# Refining a minibinder against a STAS domain protein

The starting design was a helical minibinder of 81 residues that laid its first and third helices against a STAS domain-containing protein from Bacillota.

Target sequence: MEFRRGILFIRLKGDLNKNTIKGVIDEDFKYVVLNLDNMYSIDSYSIKYINKIRKNIEYEDGKLIICDKYNTTSRLLKDIPKISNEYDAFKLFERMI

Starting binder: MSFYEEFLKEVEKLKKFWKEIKAGKLDNDRIRIKREFVRELIDFYEEKYKKGELSDDEYKNVIVFLKYQYKRLSRYLKKNQ

In silico complex, binder last:
Amino acid sequence: MEFRRGILFIRLKGDLNKNTIKGVIDEDFKYVVLNLDNMYSIDSYSIKYINKIRKNIEYEDGKLIICDKYNTTSRLLKDIPKISNEYDAFKLFERMI
Amino acid sequence: MSFYEEFLKEVEKLKKFWKEIKAGKLDNDRIRIKREFVRELIDFYEEKYKKGELSDDEYKNVIVFLKYQYKRLSRYLKKNQ
Repeated sequence: MEFRRGILFIRLKGDLNKNTIKGVIDEDFKYVVLNLDNMYSIDSYSIKYINKIRKNIEYEDGKLIICDKYNTTSRLLKDIPKISNEYDAFKLFERMI
Repeated sequence: MSFYEEFLKEVEKLKKFWKEIKAGKLDNDRIRIKREFVRELIDFYEEKYKKGELSDDEYKNVIVFLKYQYKRLSRYLKKNQ
């Protein structure tokens, strides 16, 4: 994971499931970019977990967005804002920082 | 120790503190004391930035995190009075 300009970048790869998602994403950070460019699959547990964390962050006036270059998550994580590259996060969050 | 490592240590301290809050192990006075310490840290890092002792990146990372924690602690205390 990497902090840049007040934004936490979390880069996940491979299969996302109960065993791989827990403890990797949490609600303690205001601005989170979840990069799924190298994700192979995501199960229903991980989808619910990501949405739960996002809602908790938004309750505290933060924001979680997805970076998904190949648009593989458009149906599964449809309510979460998406960007195609990480550099766009700086423009999106600039007004909020 | 680098600034980034110091920052990560503060992150871990706050994450552990939140686990204790969620476990019901802390009364509101302890939570208020922590919140005021976070405010003092905010003031400390704002002064370091004014002195040119932090890069813009270092400042933004620590300030975004600490102000967020101050707000979270304040909301928790308001809800649990």

All structures and binding outcomes here were predicted by computer, and none was measured.

Helix 1 met target F3, F29 and the acidic loop D26–D28. Helix 3 ran from target R5 and G6, across K30 and Y31, to Y59, E60 and D61. Each candidate was made from, and compared with, the parent sequence, meaning the best design up to that point. Residues belong to the binder unless labelled as the target's.

## The edges of the interface

The first candidate was N61→F/K79→V. N61 had hydrogen-bonded to the backbone of target F3, R5 and G6, and K79 to target Y59. Predicted affinity was far lower, and the binder could not be placed reliably. Neither new side chain can form those hydrogen bonds, which may explain the loss.

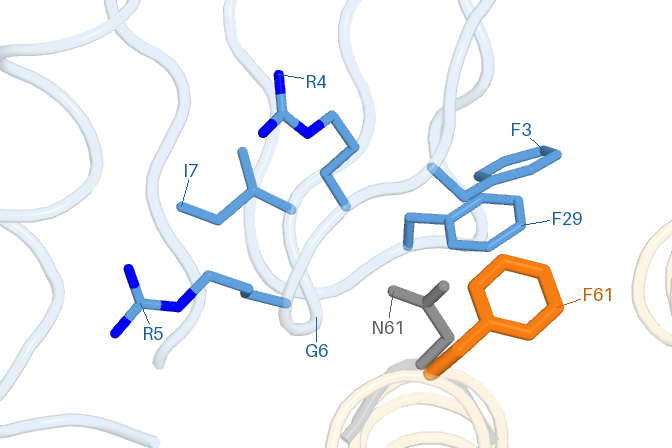
N61→F beside target F3, R5 and G6, with the old side chain gray, the new one orange and target residues blue. Throughout, dashed lines are the polar contacts of just the one model drawn; only those that persist from model to model count as bonds in the text.

K22→T/R75→I replaced a lysine paired with target E27 and an arginine that bonded to the target's Y59 backbone and formed salt bridges with its E60 and D61. The candidate came out far behind in the prediction. T22 had no lasting contact and I75 merely rested against target E60, so lost charge pairing was a likely cause.

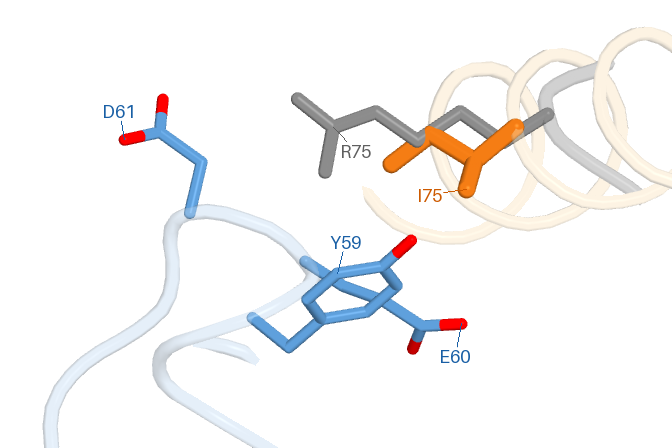
R75→I with target Y59, E60 and D61.

In F7→Y/R72→S, the phenylalanine had touched target F3, while the arginine had lain against target D28 and E60, pairing with the former. The result was a large predicted loss, with no dependable pose. Serine was probably too short to reach those acids, though the added hydroxyl on Y7 may also have mattered.

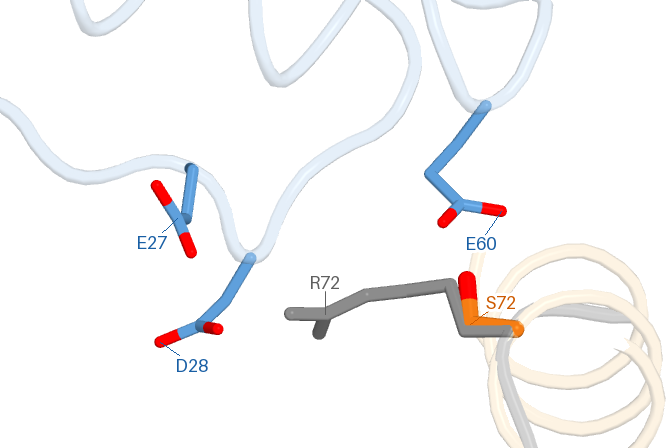
R72→S laid onto the parent's pose, near target E27, D28 and E60.

L8→H/K60→A/R75→I changed the residues touching, respectively, target F3, target R5 and I97, and target Y59–D61. It was predicted to bind much more weakly. H8 still met target F3, but A60 lost target I97 and I75 lacked the arginine's polar bonds. A new salt bridge from R72 to target E60 apparently could not compensate.

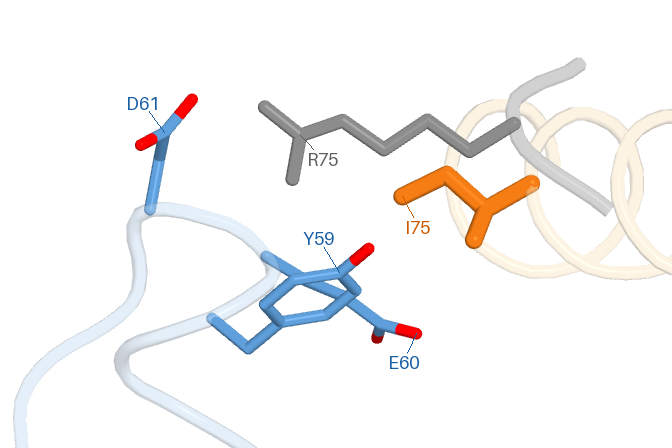
R75→I beside the target's Y59–D61 segment.

## The target's first strand and acidic loop

L8→Y/D57→R altered a leucine lying against target F3 and an aspartate bonded to the backbone of target R5. The pair was predicted to be very harmful, and no trustworthy complex emerged. An arginine side chain cannot accept a hydrogen bond as aspartate does, and it may have repelled target R5.

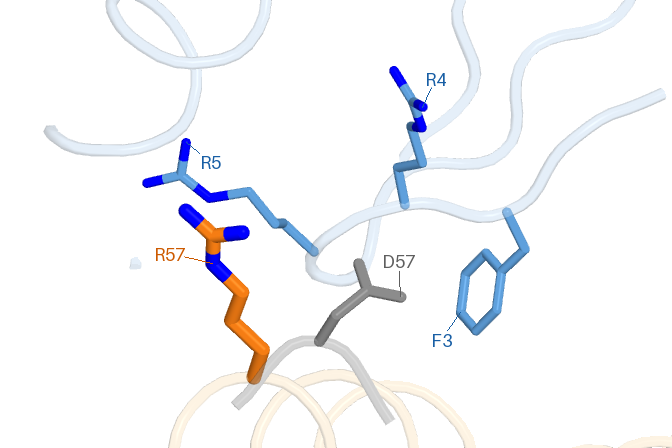
D57→R with target F3, R4 and R5.

The next candidate combined F7→W/K60→W/Y68→M/Q69→K. F7 had touched target F3, and K60 target R5 and I97. Y68 had nestled among target D28, F29, K30 and E60, with Q69 bonded to the target's D28 backbone. Predicted affinity fell sharply, leaving the binding mode uncertain. Added tryptophan bulk or removal of the central ring could each have contributed.

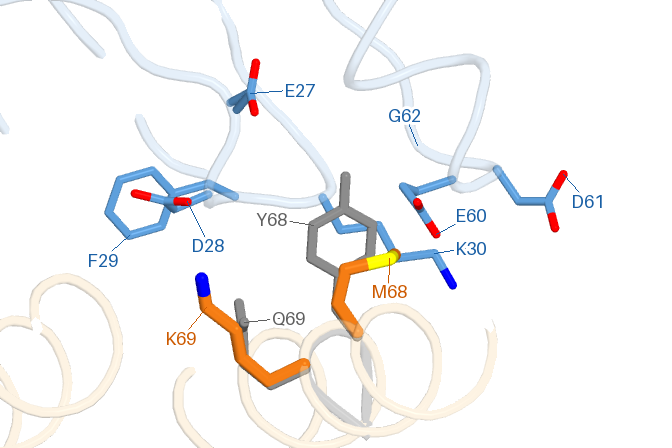
Y68→M/Q69→K laid onto the parent's pose, near target D28, F29, K30 and E60.

K22→N/Y68→N exchanged the partner of target E27 and that same central tyrosine for small amides. This too finished far behind in the prediction, without a reliable pose. Asparagine offers neither a charge nor a broad ring, so both contacts plausibly suffered.

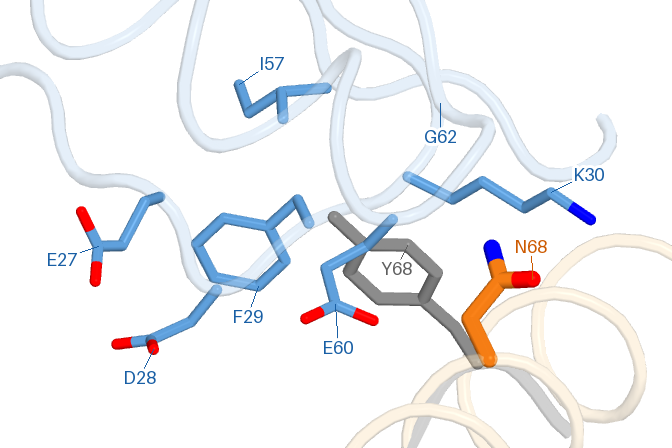
Y68→N laid onto the parent's pose, among target D28, F29, K30 and E60.

Y4→W/D57→S/N61→R changed residues that had all hydrogen-bonded to the target backbone between F3 and G6. Much weaker binding was predicted, and new contacts could not be assigned. Backbone hydrogen bonds demand precise distances and angles, which these replacements probably failed to supply.

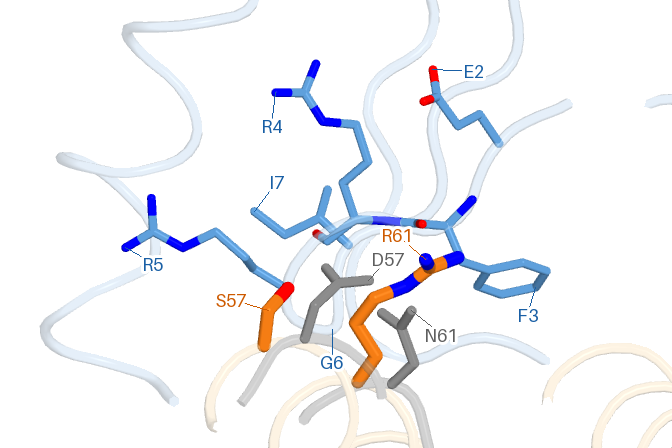
D57→S/N61→R laid onto the parent's pose, beside target F3–G6.

On helix 1, V11→Y/K15→L replaced a valine resting on target F29 and a lysine that paired with target D26 and touched target D28. The predicted loss was large, with no settled placement. Tyrosine may have crowded the valine's space, but its effect could not be separated from the lost charge.

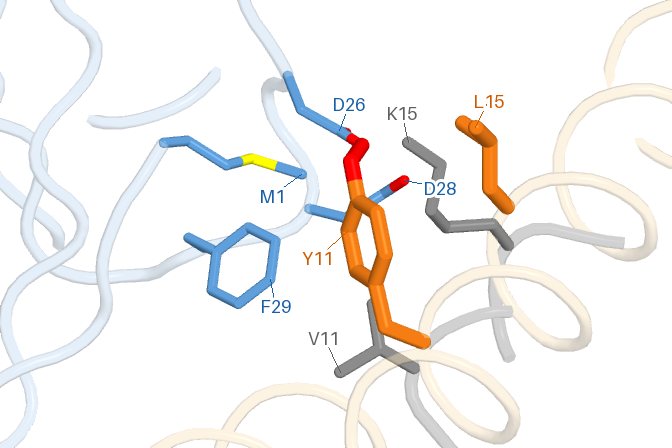
V11→Y/K15→L with target D26, D28 and F29.

## Around target R5 and D28

D56→E/K60→L changed an aspartate with no stable contact and a lysine that touched target R5 and I97, placing two positive charges close together. This candidate was predicted to bind more tightly and became the parent sequence. E56 formed a salt bridge with target R5, while L60 kept the lysine's packing. Trading repulsion for attraction was the likely benefit, although neither mutation was tested alone.

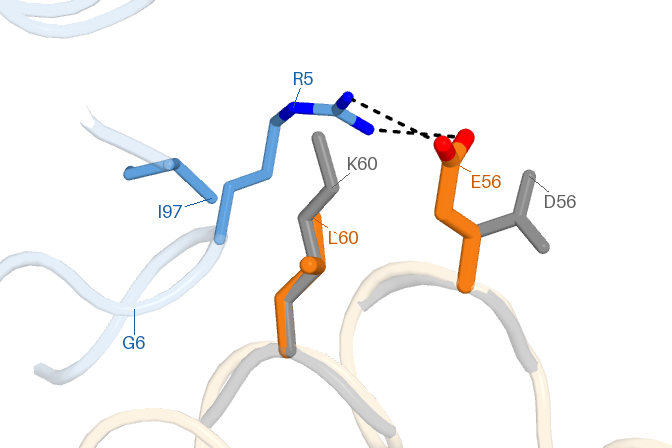
D56→E/K60→L with target R5, G6 and I97.

V11→I/K15→D/E56→L/N61→M altered the respective partners of the target's F29, D26, R5 side chain and R5–G6 backbone. Predicted affinity was much lower, and the pose was unresolved. L56 and M61 could not reproduce the polar bonds, and D15 may have been repelled by the acidic loop.

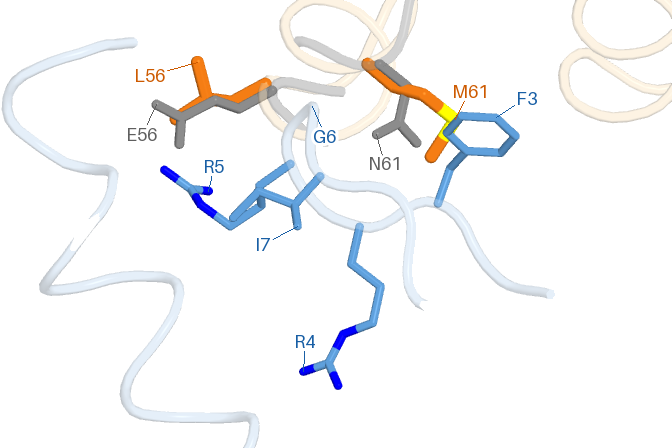
E56→L/N61→M laid onto the parent's pose, near target F3, R5 and G6.

In K15→I/W18→Y/S55→T/K67→E, K15 had paired with target D26 and W18 had grazed target D28, while the others had no regular partner. The candidate came out behind in the prediction. I15 and Y18 only brushed the loop. Farther away, R75 and K79 lost their hydrogen bonds to target Y59, and R75 its bridge to target D61, suggesting a loosened end of helix 3.

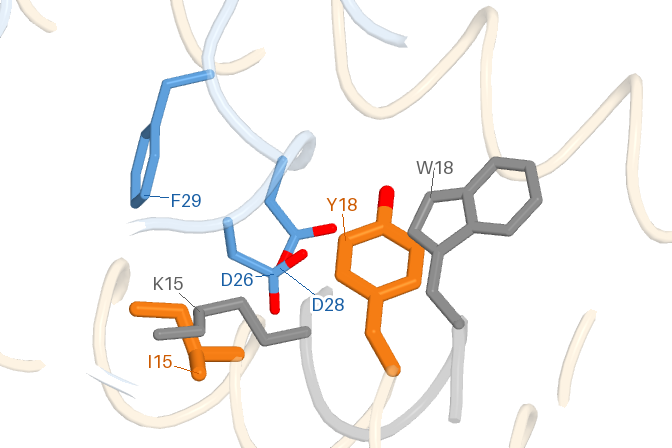
K15→I/W18→Y with target D26, D28 and F29.

L8→E/L60→A replaced leucines that had rested on target F3 and on target R5 and I97. A large predicted loss followed. E8 made no lasting contact, A60 reached only target R5, and E56 lost its salt bridge. Reduced nonpolar packing and the broken charge pair may both have contributed.

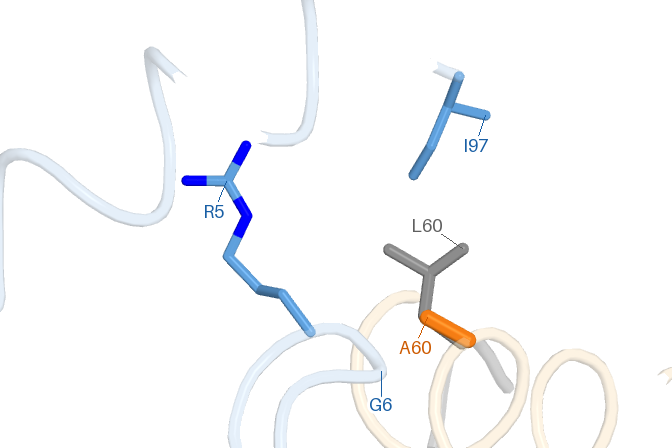
L60→A with target R5, G6 and I97.

K15→I/K16→Q/S55→T/K79→E changed the lysines bonded to target D26 and Y59, plus two residues without steady contacts. Predicted affinity was higher, and all four mutations were carried forward. I15 packed against target D28 and F29, E79 both bonded to and leaned on target Y59, and Y68 and R72 gained polar contacts with target E27. Because K15→I/S55→T had also appeared in a losing candidate, the accompanying mutations seemed to decide the difference.

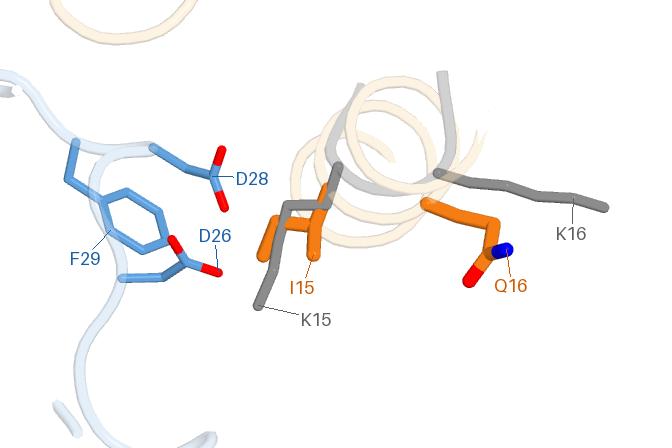
K15→I/K16→Q with target D26, D28 and F29.

## Along the face of helix 3

E56→D/Y68→W/R72→Y altered the partner of target R5, the central tyrosine, and the arginine now paired with target E27 and D28. The combination was predicted to be strongly harmful and gave no credible pose. A shorter acid, a bulkier ring and a lost positive charge were all possible causes.

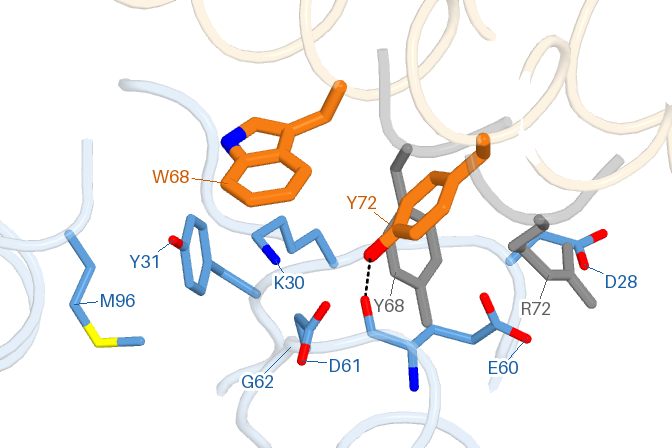
Y68→W/R72→Y with target D28, K30, Y31 and E60.

In V11→M/W18→Q/R30→E/N61→S, V11 had touched target F29, W18 had skimmed target D28, R30 had no stable contact, and N61 had engaged target F3–G6. Binding was predicted to be far weaker. S61 kept the backbone bonds, but M11 now reached target F3, while Y4, F7 and L8 lost their packing there. The longer methionine may have displaced its neighbours.

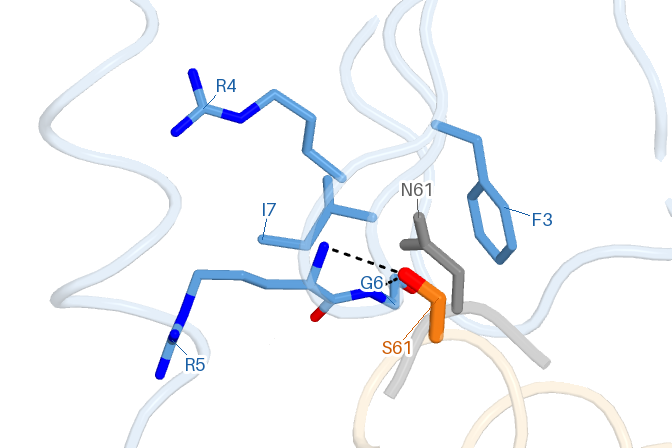
N61→S beside target F3–I7.

E56→Q/K71→R/R72→T/E79→N changed the respective partners of target R5, D61, E27 with D28, and Y59. It trailed far behind in the prediction, and its placement was uncertain. Neutral residues at 56 and 72 could not form salt bridges, a plausible source of the loss.

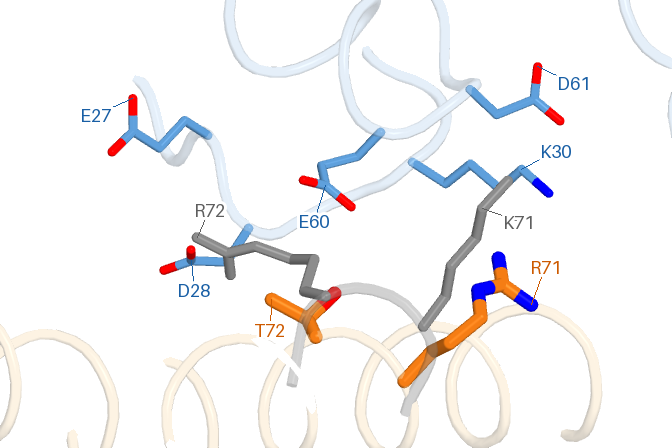
K71→R/R72→T with target E27, D28, E60 and D61.

F3→Y/D43→V/Q69→N changed two binder residues without persistent contacts and the glutamine bonded to the backbone of target D28. It came out ahead in the prediction and became the parent sequence. N69 kept that bond and W18 settled against target D28, while Y4 and L8 let go of target F3. These contacts did not clearly explain the gain.

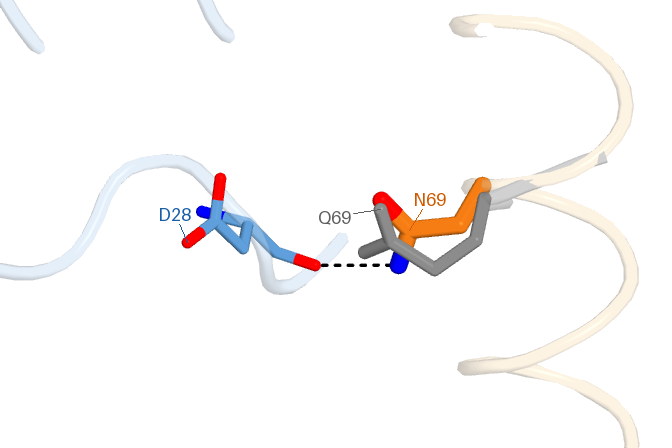
Q69→N with target D28.

K22→H/L60→H/N61→Q/V64→P replaced the partners of target E27, R5 and the F3–G6 stretch, along with a valine seated among target G6, K30, Y31 and I97. Predicted affinity dropped steeply, with no reliable complex. Proline may have distorted helix 3, and the longer glutamine may have misaligned the backbone bonds.

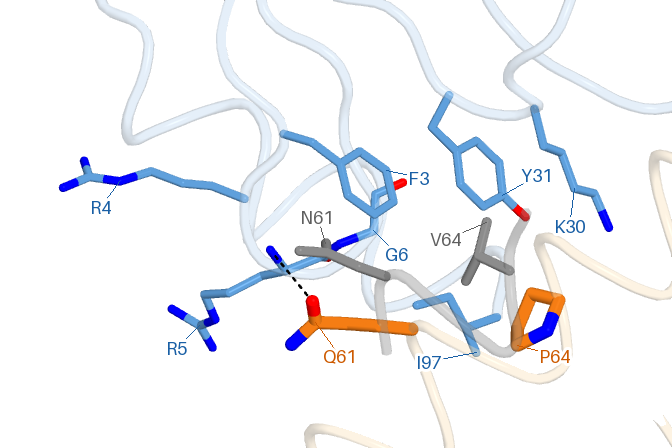
N61→Q/V64→P with target F3–G6, K30, Y31 and I97.

## The interface as a whole

The best design carried F3→Y/K15→I/K16→Q/D43→V/S55→T/D56→E/K60→L/Q69→N/K79→E and was predicted to bind far more tightly than the starting design.

Final binder: MSYYEEFLKEVEKLIQFWKEIKAGKLDNDRIRIKREFVRELIVFYEEKYKKGELTEDEYLNVIVFLKYNYKRLSRYLKENQ

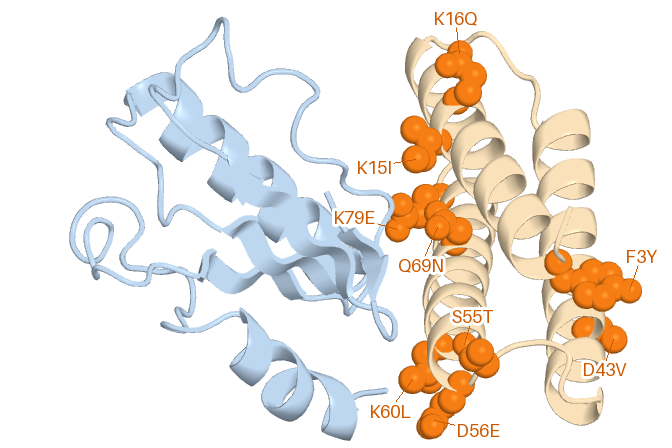
The final complex, with the target pale blue, the binder pale orange and side chains that differ from the start as orange spheres.

The predictions favored a nonpolar centre: F7 against target F3; V11, I15 and F65 against target F29; V64 beside target G6 and Y31; and the Y68 ring between the target's acidic loop and E60. Short polar side chains, D57, N61 and N69, bonded to exposed target backbone. Target R5 was best served by glutamate at 56 with leucine at 60. Positive K22, K71, R72 and R75 matched target E27, D61, D28 and E60, respectively, and a hydrogen-bonding residue at 79 suited target Y59.

The predictions disfavored candidates that enlarged V11, replaced D57, N61 or Y68, shrank position 60 to alanine, removed those salt bridges, or put proline in helix 3. Because every candidate combined mutations, these preferences were inferred from patterns and were not established for any single position.